# Nanobody variants against a bacterial DUF2147 domain-containing protein

An exposed set of β-strands poses a mixed chemical problem: a binder has to cover small nonpolar side chains while satisfying the backbone groups and charged residues among them. The site examined here, on a bacterial DUF2147 domain-containing protein, was of this kind. All structures and binding effects described were predicted by computation, and none was measured in a laboratory.

Target sequence: MRYLLTAFLVAASVVTSAQSSLDGKWAFEMSSPMGSVTAQVELKAEGTKLTGQFDMGGGRTWPIQNGTIEGDSISFTIDRDGKMTYEMKGKLAGDKIAGVAGAMGTTVEWGMARAK

Starting nanobody (VHH): EVQLVESGGGLVQPGGSLRLSCAASGFDIIFHIMSWVRQAPGKGLEWIGRIGTTDITNYNPSLKSLVTISRDNSKNTLYLQMNSLRAEDTATYYCAKNRSNFGHDPSDIGGLAYWGQGTTVTVSS

Predicted complex (target, then binder):
């Protein structure tokens, strides 16, 4: 009687997901000429899909939409209350993400730091 | 409830160094802009500087060479390192938290909502 289970166990033994690099809470800051904006961000990676939300405080949250992951790079959109879409691009480096936000033909730099 | 408790003040000689601490409770400092402010005897409030959520710092230009703001998020504690202290640096030192995470200029003291009790630094021979 032959055991087929041994071969399949070896083939499935090491799977590392991108979620260990991006998953969790992040502290967000974006500085503009009009002042600083901060948020608590929750990120979740599911293969090449990025989901999550921005918690702006005071009961205001903005979901991450169209989130994608390619290597250390992420891309997503933020829909501000159905009135404006921000195009967000960032690059993970250790416990930091450095990025840019685009809206209405302008760009602003932002950053995230891993919180927990 | 939000609380901030400053410590580490005391008497120091001119040219000396001192590190002040600000222990925070009731919120996580990593998600907020945190500020240091001082008040010399008989004077108004003077903004020292701030640290943001990604460790970006900004300082009062007149104090920039004397001070460094840092934090330890695992201890929920903000620090002010002061070097080359002078008699004019004698003051009560406060840490403070911004009221809101929208569009505030942290150098505007009016945007600070939660303050500690202060810790007194005396620079004297």
């Amino acid at each position: 009687m032959r055991y087929l289970l041994t071969a399949f166990l070896v083939a499935a033994s090491v799977v590392t997901s991108a979620q260990s690099s991006l998953d969790g809470k992040w502290a967000f800051e974006m500085s503009s000429p009009m002042g600083s904006v901060t948020a608590q961000v929750e990120l979740k990676a599911e293969g090449t899909k990025l989901t999550g939300q921005f918690d702006m405080g005071g009961g205001r949250t903005w979901p991450i939409q169209n989130g994608t992951i390619e290597g250390d790079s992420i891309s997503f959109t933020i829909d501000r209350d159905g009135k404006m879409t921000y195009e967000m691009k960032g690059k993970l480096a250790g416990d930091k993400i450095a990025g840019v936000a685009g809206a209405m033909g302008t760009t602003v730099e932002w950053g995230m730091a891993r919180a927990k | 409830e939000v609380q901030l408790v400053e410590s580490g003040g005391g008497l120091v000689q001119p040219g000396g160094s001192l590190r002040l601490s600000c222990a925070a409770s009731g919120f996580d400092i990593i998600f907020h802009i945190m500020s240091w402010v001082r008040q010399a005897p008989g004077k108004g409030l003077e903004w020292i500087g701030r640290i943001g959520t990604t460790d970006i710092t900004n300082y009062n230009p007149s104090l920039k060479s004397l001070v460094t703001i840092s934090r330890d998020n695992s201890k929920n504690t903000l620090y002010l390192q002061m070097n080359s202290l002078r008699a004019e640096d004698t003051a009560t030192y406060y840490c403070a938290k911004n009221r809101s995470n929208f569009g505030h200029d942290p150098s505007d003291i009016g945007g600070l909502a939660y303050w500690g009790q202060g810790t007194t630094v005396t620079v004297s021979s």

Residues were numbered sequentially along each chain, without an antibody scheme. In the starting binder's CDR1, D28 formed a salt bridge with target K116, while I30, F31 and I33 lay across target A27, T38, Q40 and A115. CDR2 met the strands around target E29 and M112, and CDR3 paired its backbone with target S36 and T38. Each step applied one or two swaps to the working design, the best so far, and was compared with it.

Step 1. N101T gave a poorer predicted binder. In CDR3, N101 had rested on target T38, paired with its backbone and hydrogen-bonded to the backbone of target M56. The variant could not be placed reliably, but the shorter, branched threonine probably lacked the reach for the M56 bond.

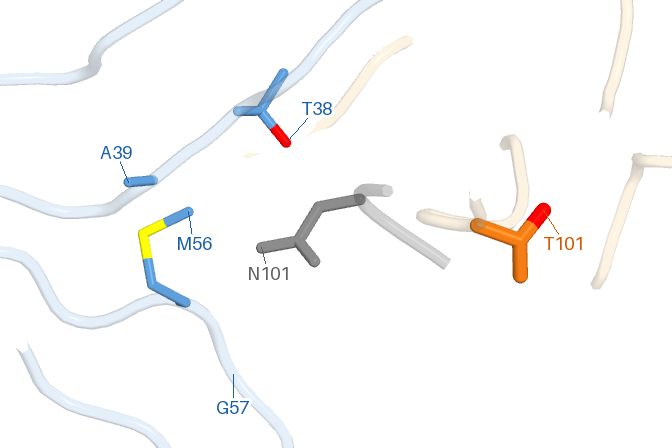
N101T is overlaid on the earlier pose, with the old side chain in gray, the new one in orange and target T38, A39, M56 and G57 in blue. In every panel, a dashed line is a polar contact in that particular model; the text goes by what most predictions agree on, which may be fewer bonds.

Step 2. With I30P, the design became a far poorer predicted binder. I30 had lain against target A115, and no dependable binding geometry emerged without it. Proline lacks a backbone NH and restricts the chain, so it may have distorted CDR1 besides removing a nonpolar contact.

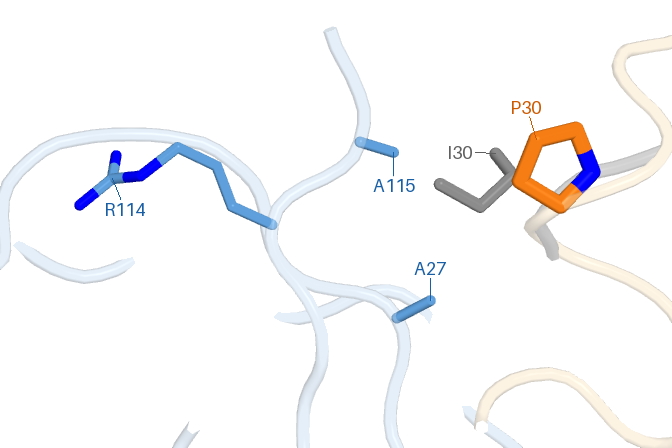
I30P is shown with target A27, R114 and A115.

Step 3. F102Y yielded a poorer predicted binder. The CDR3 phenylalanine had packed against target M56 and R60. The added hydroxyl may have been hard to accommodate there, although the variant's placement was too uncertain to tell.

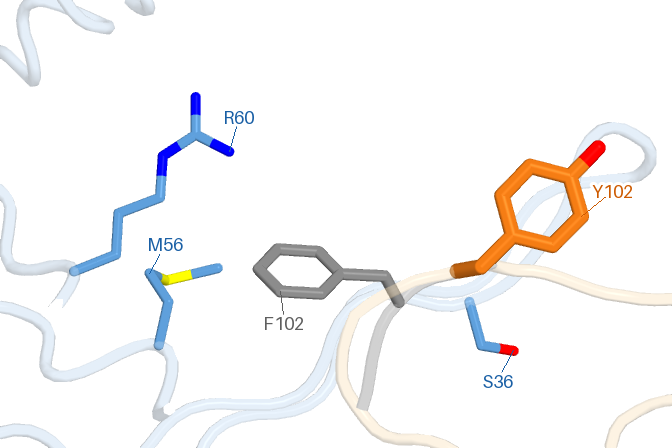
F102Y appears beside target S36, M56 and R60.

Step 4. D105G produced a better predicted binder and entered the working design. D105, in CDR3, had made no consistent target contact, and glycine only grazed target G35. Elsewhere, binder R50 gained a hydrogen bond to target S36, while N101 and F102 gained packing against target M56 and V37, respectively. Greater flexibility or the loss of a charge may have let the loop settle closer.

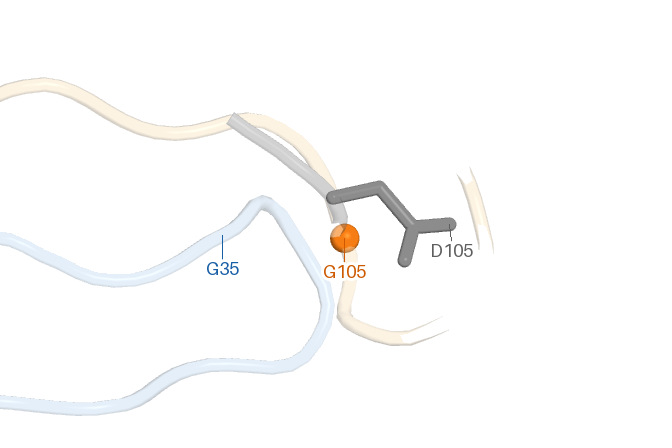
D105G is shown near target G35.

Step 5. The F31N/T54W variant was a much poorer predicted binder. F31 had covered target A27, Q40 and A115, and T54 in CDR2 had contacted target G111 and M112, with a backbone hydrogen bond to target K96. No reliable complex was obtained. Lost aromatic surface and crowding by tryptophan were both plausible causes, and could not be separated.

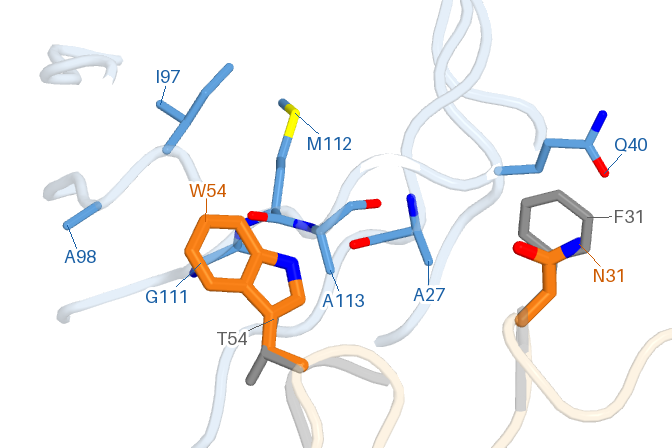
F31N/T54W is overlaid on the earlier pose near target A27, Q40, G111 and M112.

Step 6. G52Y/T54V made a far poorer predicted binder. G52 in CDR2 had only brushed target E29, and there may have been no room for a tyrosine ring. Valine kept the shape of T54 but removed its hydroxyl. With the variant's orientation unresolved, neither swap could be singled out.

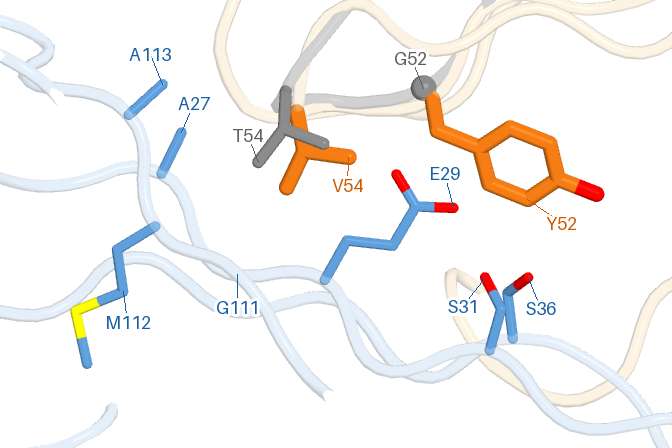
G52Y/T54V is overlaid on the earlier pose near target E29, S31, G111 and M112.

Step 7. T53V gave a far better predicted binder and was carried forward. In CDR2, T53 had packed against target A27 and T38 and hydrogen-bonded to the backbone of target F28. Valine gave up that bond, packed along target A27, F28 and E29, and kept the backbone hydrogen bond to E29. Binder R50 also gained a hydrogen bond to target S31, and T54 gained packing against target K96. Because valine and threonine are similar in shape, the result suggested that this spot suited a methyl group better than a hydroxyl, even one with a bonding partner.

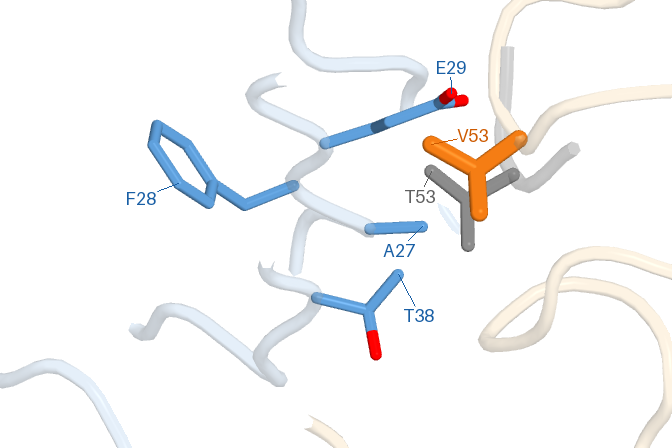
T53V is shown against target A27, F28, E29 and T38.

Step 8. I33N resulted in a much poorer predicted binder. The CDR1 isoleucine had rested on target E29 and T38, and the variant found no well-defined position. Both target residues are polar but also expose carbon atoms, which a nonpolar side chain probably covered better than an amide could.

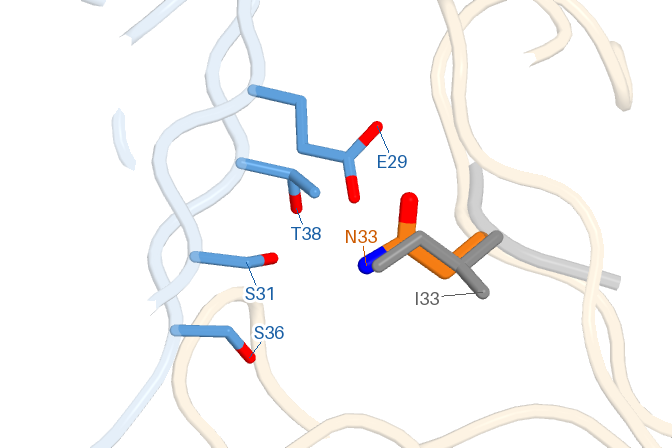
I33N appears with target E29, S31, S36 and T38.

Step 9. The G103Q variant was a better predicted binder and became the working design. Glutamine kept glycine's backbone pairing with target S36 and added no contact of its own. Nearby, binder H104 gained a backbone bond with target G35, and F102 gained packing against target G35 and S36. N101 and F102 stopped packing against target M56, and R50 lost its bond to target S31. A less flexible backbone may have aligned CDR3 along the target strand.

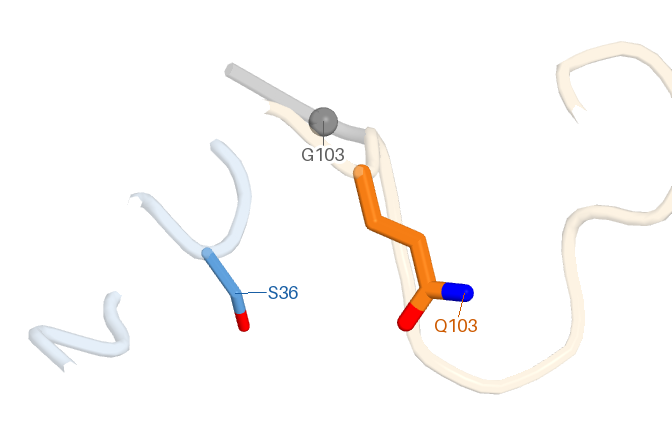
G103Q is shown beside target S36.

Step 10. R50S left the design a poorer predicted binder. From CDR2, R50 had formed a salt bridge with target E29 and a hydrogen bond to target S36. Serine made no lasting contact, presumably because it was too short to reach either partner.

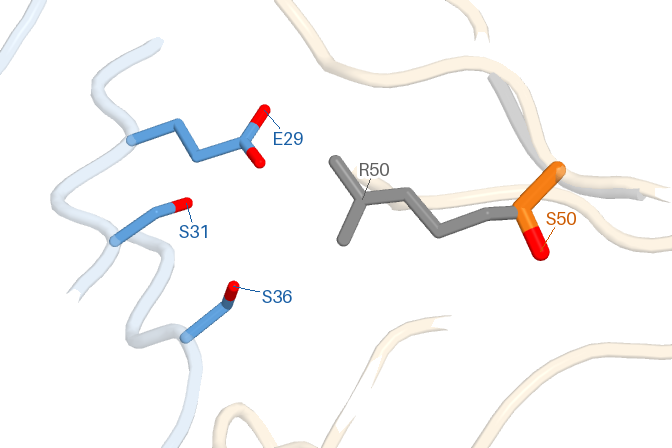
R50S appears with target E29, S31 and S36.

Step 11. Together, F31L/G52E gave a far poorer predicted binder. Leucine removed the ring that had covered target A27, Q40 and A115, while glutamate added bulk and a like charge at a position next to target E29. Either could have been harmful, and the complex was too uncertain to show new contacts.

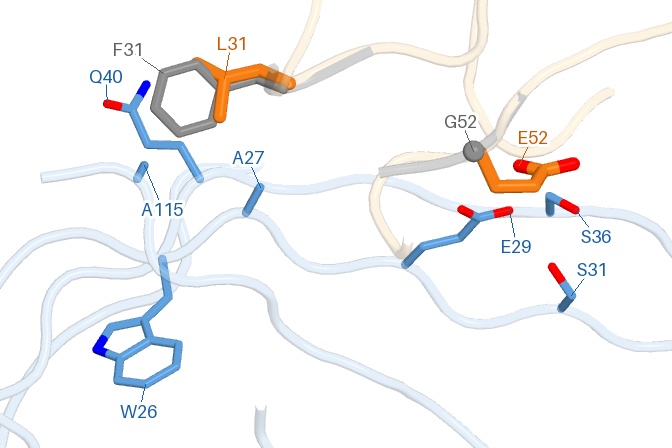
F31L/G52E is overlaid on the earlier pose near target A27, E29, Q40 and A115.

Step 12. H104Y produced a comparable predicted binder and was not retained. The CDR3 histidine had shared a backbone hydrogen bond with target G35, whereas tyrosine only skimmed target M34 and G35. Binder F102 also lost its packing against target V37. These peripheral contacts appeared to contribute little.

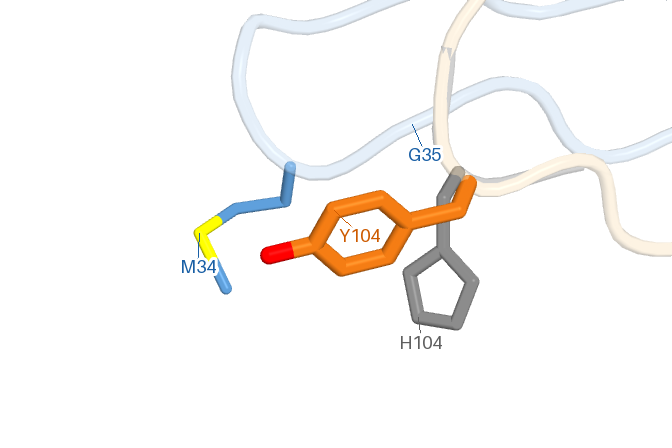
H104Y is shown near target M34 and G35.

Step 13. With I30W/H104L, the nanobody was a much poorer predicted binder. I30 had contacted target A115 and H104 had bonded with target G35, but the variant had no trustworthy placement. The earlier swaps at these positions made the bulky W30 the likelier cause, although it was never tested alone.

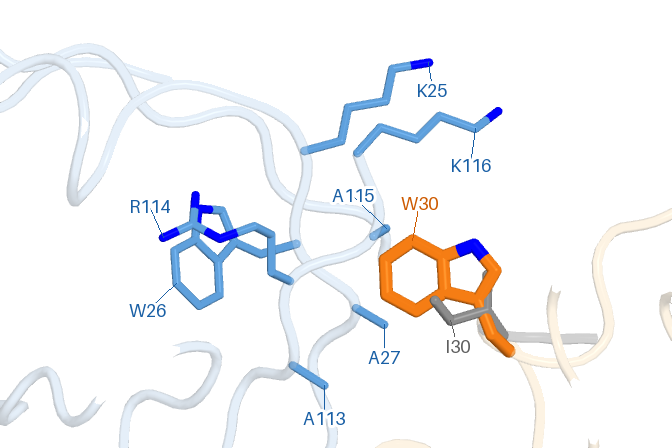
I30W is overlaid on the earlier pose near target K25, W26, A27 and A115.

Step 14. F31S yielded a far poorer predicted binder. Serine could offer little of the surface that the ring had spread over target A27, Q40 and A115. That loss probably explained why no stable placement was predicted.

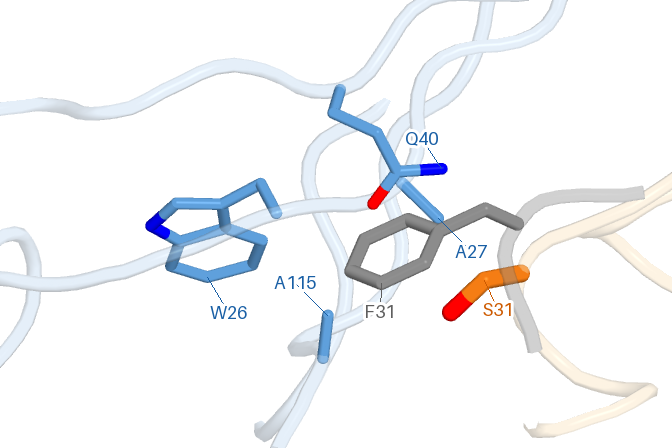
F31S appears with target W26, A27, Q40 and A115.

Step 15. The I33V/T54I pair made a far poorer predicted binder. Where I33 had packed against target E29 and T38, the smaller valine made only glancing contact with them and with target S36. I54 kept threonine's packing against target G111 and M112. The contacts pointed to underfilling at position 33, but loss of the T54 hydroxyl could also have mattered.

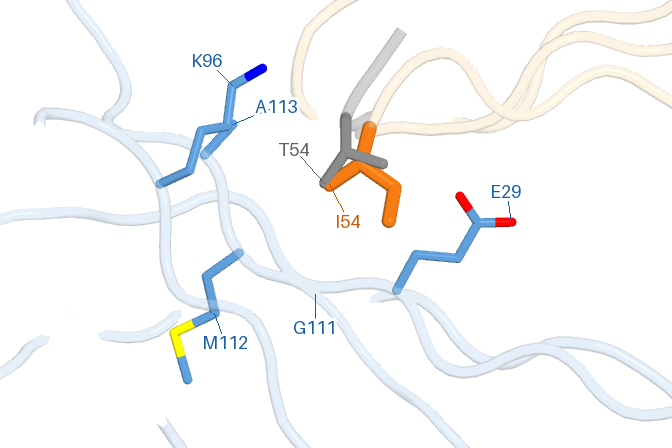
T54I is shown with target E29, K96, G111 and M112.

Step 16. F31L alone gave a much poorer predicted binder. Leucine still met target A27 and Q40 but no longer packed against A115, and binder F102 lost its contact with target V37. Hydrophobicity seemed insufficient without the ring's reach. This swap could therefore account for step 11, leaving the effect of G52E unknown.

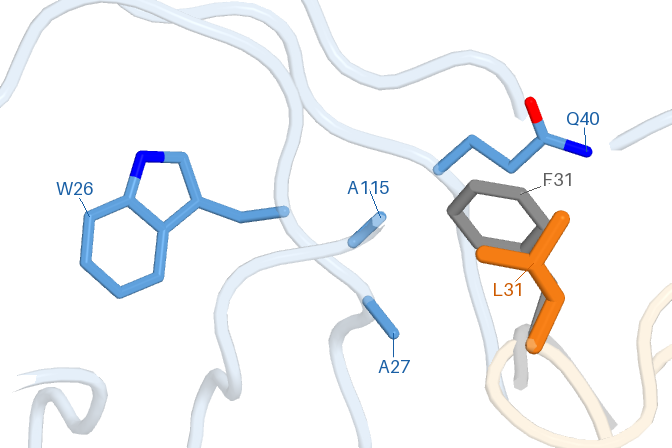
F31L is shown against target W26, A27, Q40 and A115.

Step 17. I33F/I56K produced a better predicted binder, and both swaps were kept. F33 retained isoleucine's packing against target E29 and T38 and extended it to S36 and V37. In CDR2, I56 had lacked a consistent contact, and lysine lightly touched target E29. Binder R50 lost its salt bridge with E29, while T54 gained packing and hydrogen bonds with that glutamate. F102 stopped packing against target S36 and V37. Broader coverage by the ring plausibly helped, though its share could not be separated from the lysine's.

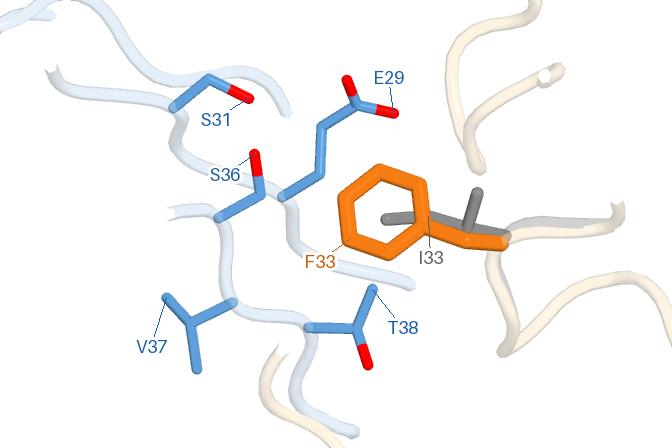
I33F appears with target E29, S36, V37 and T38.

The best design overall carried I33F/T53V/I56K/G103Q/D105G. It was a far better predicted binder than the starting nanobody, and its interface was modelled with confidence.

Final sequence: EVQLVESGGGLVQPGGSLRLSCAASGFDIIFHFMSWVRQAPGKGLEWIGRIGVTDKTNYNPSLKSLVTISRDNSKNTLYLQMNSLRAEDTATYYCAKNRSNFQHGPSDIGGLAYWGQGTTVTVSS

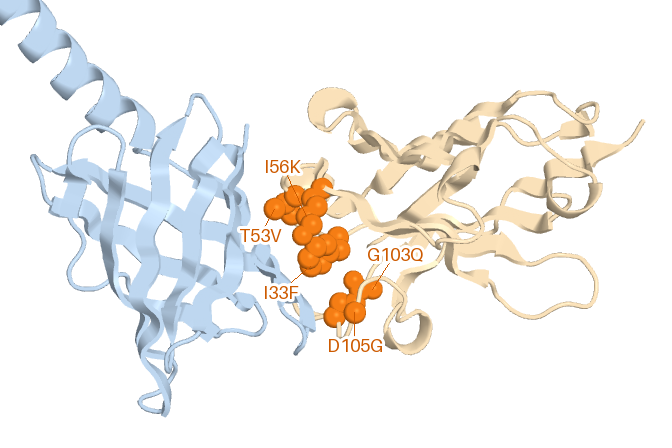
The whole final complex is shown with the target in pale blue, the binder in pale orange and the side chains that differ from the start as orange spheres.

The predictions favored a binder that laid well-fitted nonpolar side chains across the target's strands. That meant phenylalanine at binder position 31 over target K25, A27, Q40 and A115, isoleucine at 30 against target A115, and valine at 53 along target A27 to E29. Position 33 appeared to need a large nonpolar residue over target E29 and T38.

Around this core, the predictions favored polar contacts from binder R50 to target S36, from T54 to target E29, and from N101 to the target backbone at T38 and M56. CDR3 did best with glutamine at 103, its backbone paired with target S36, and glycine at 105. The swaps to avoid were smaller residues at 31, proline at 30, asparagine at 33, serine at 50, threonine at 101 and tyrosine at 102. Enlarging G52 or replacing T54 with a hydrophobic residue also accompanied far poorer predicted binding, although those changes were tested only alongside other swaps.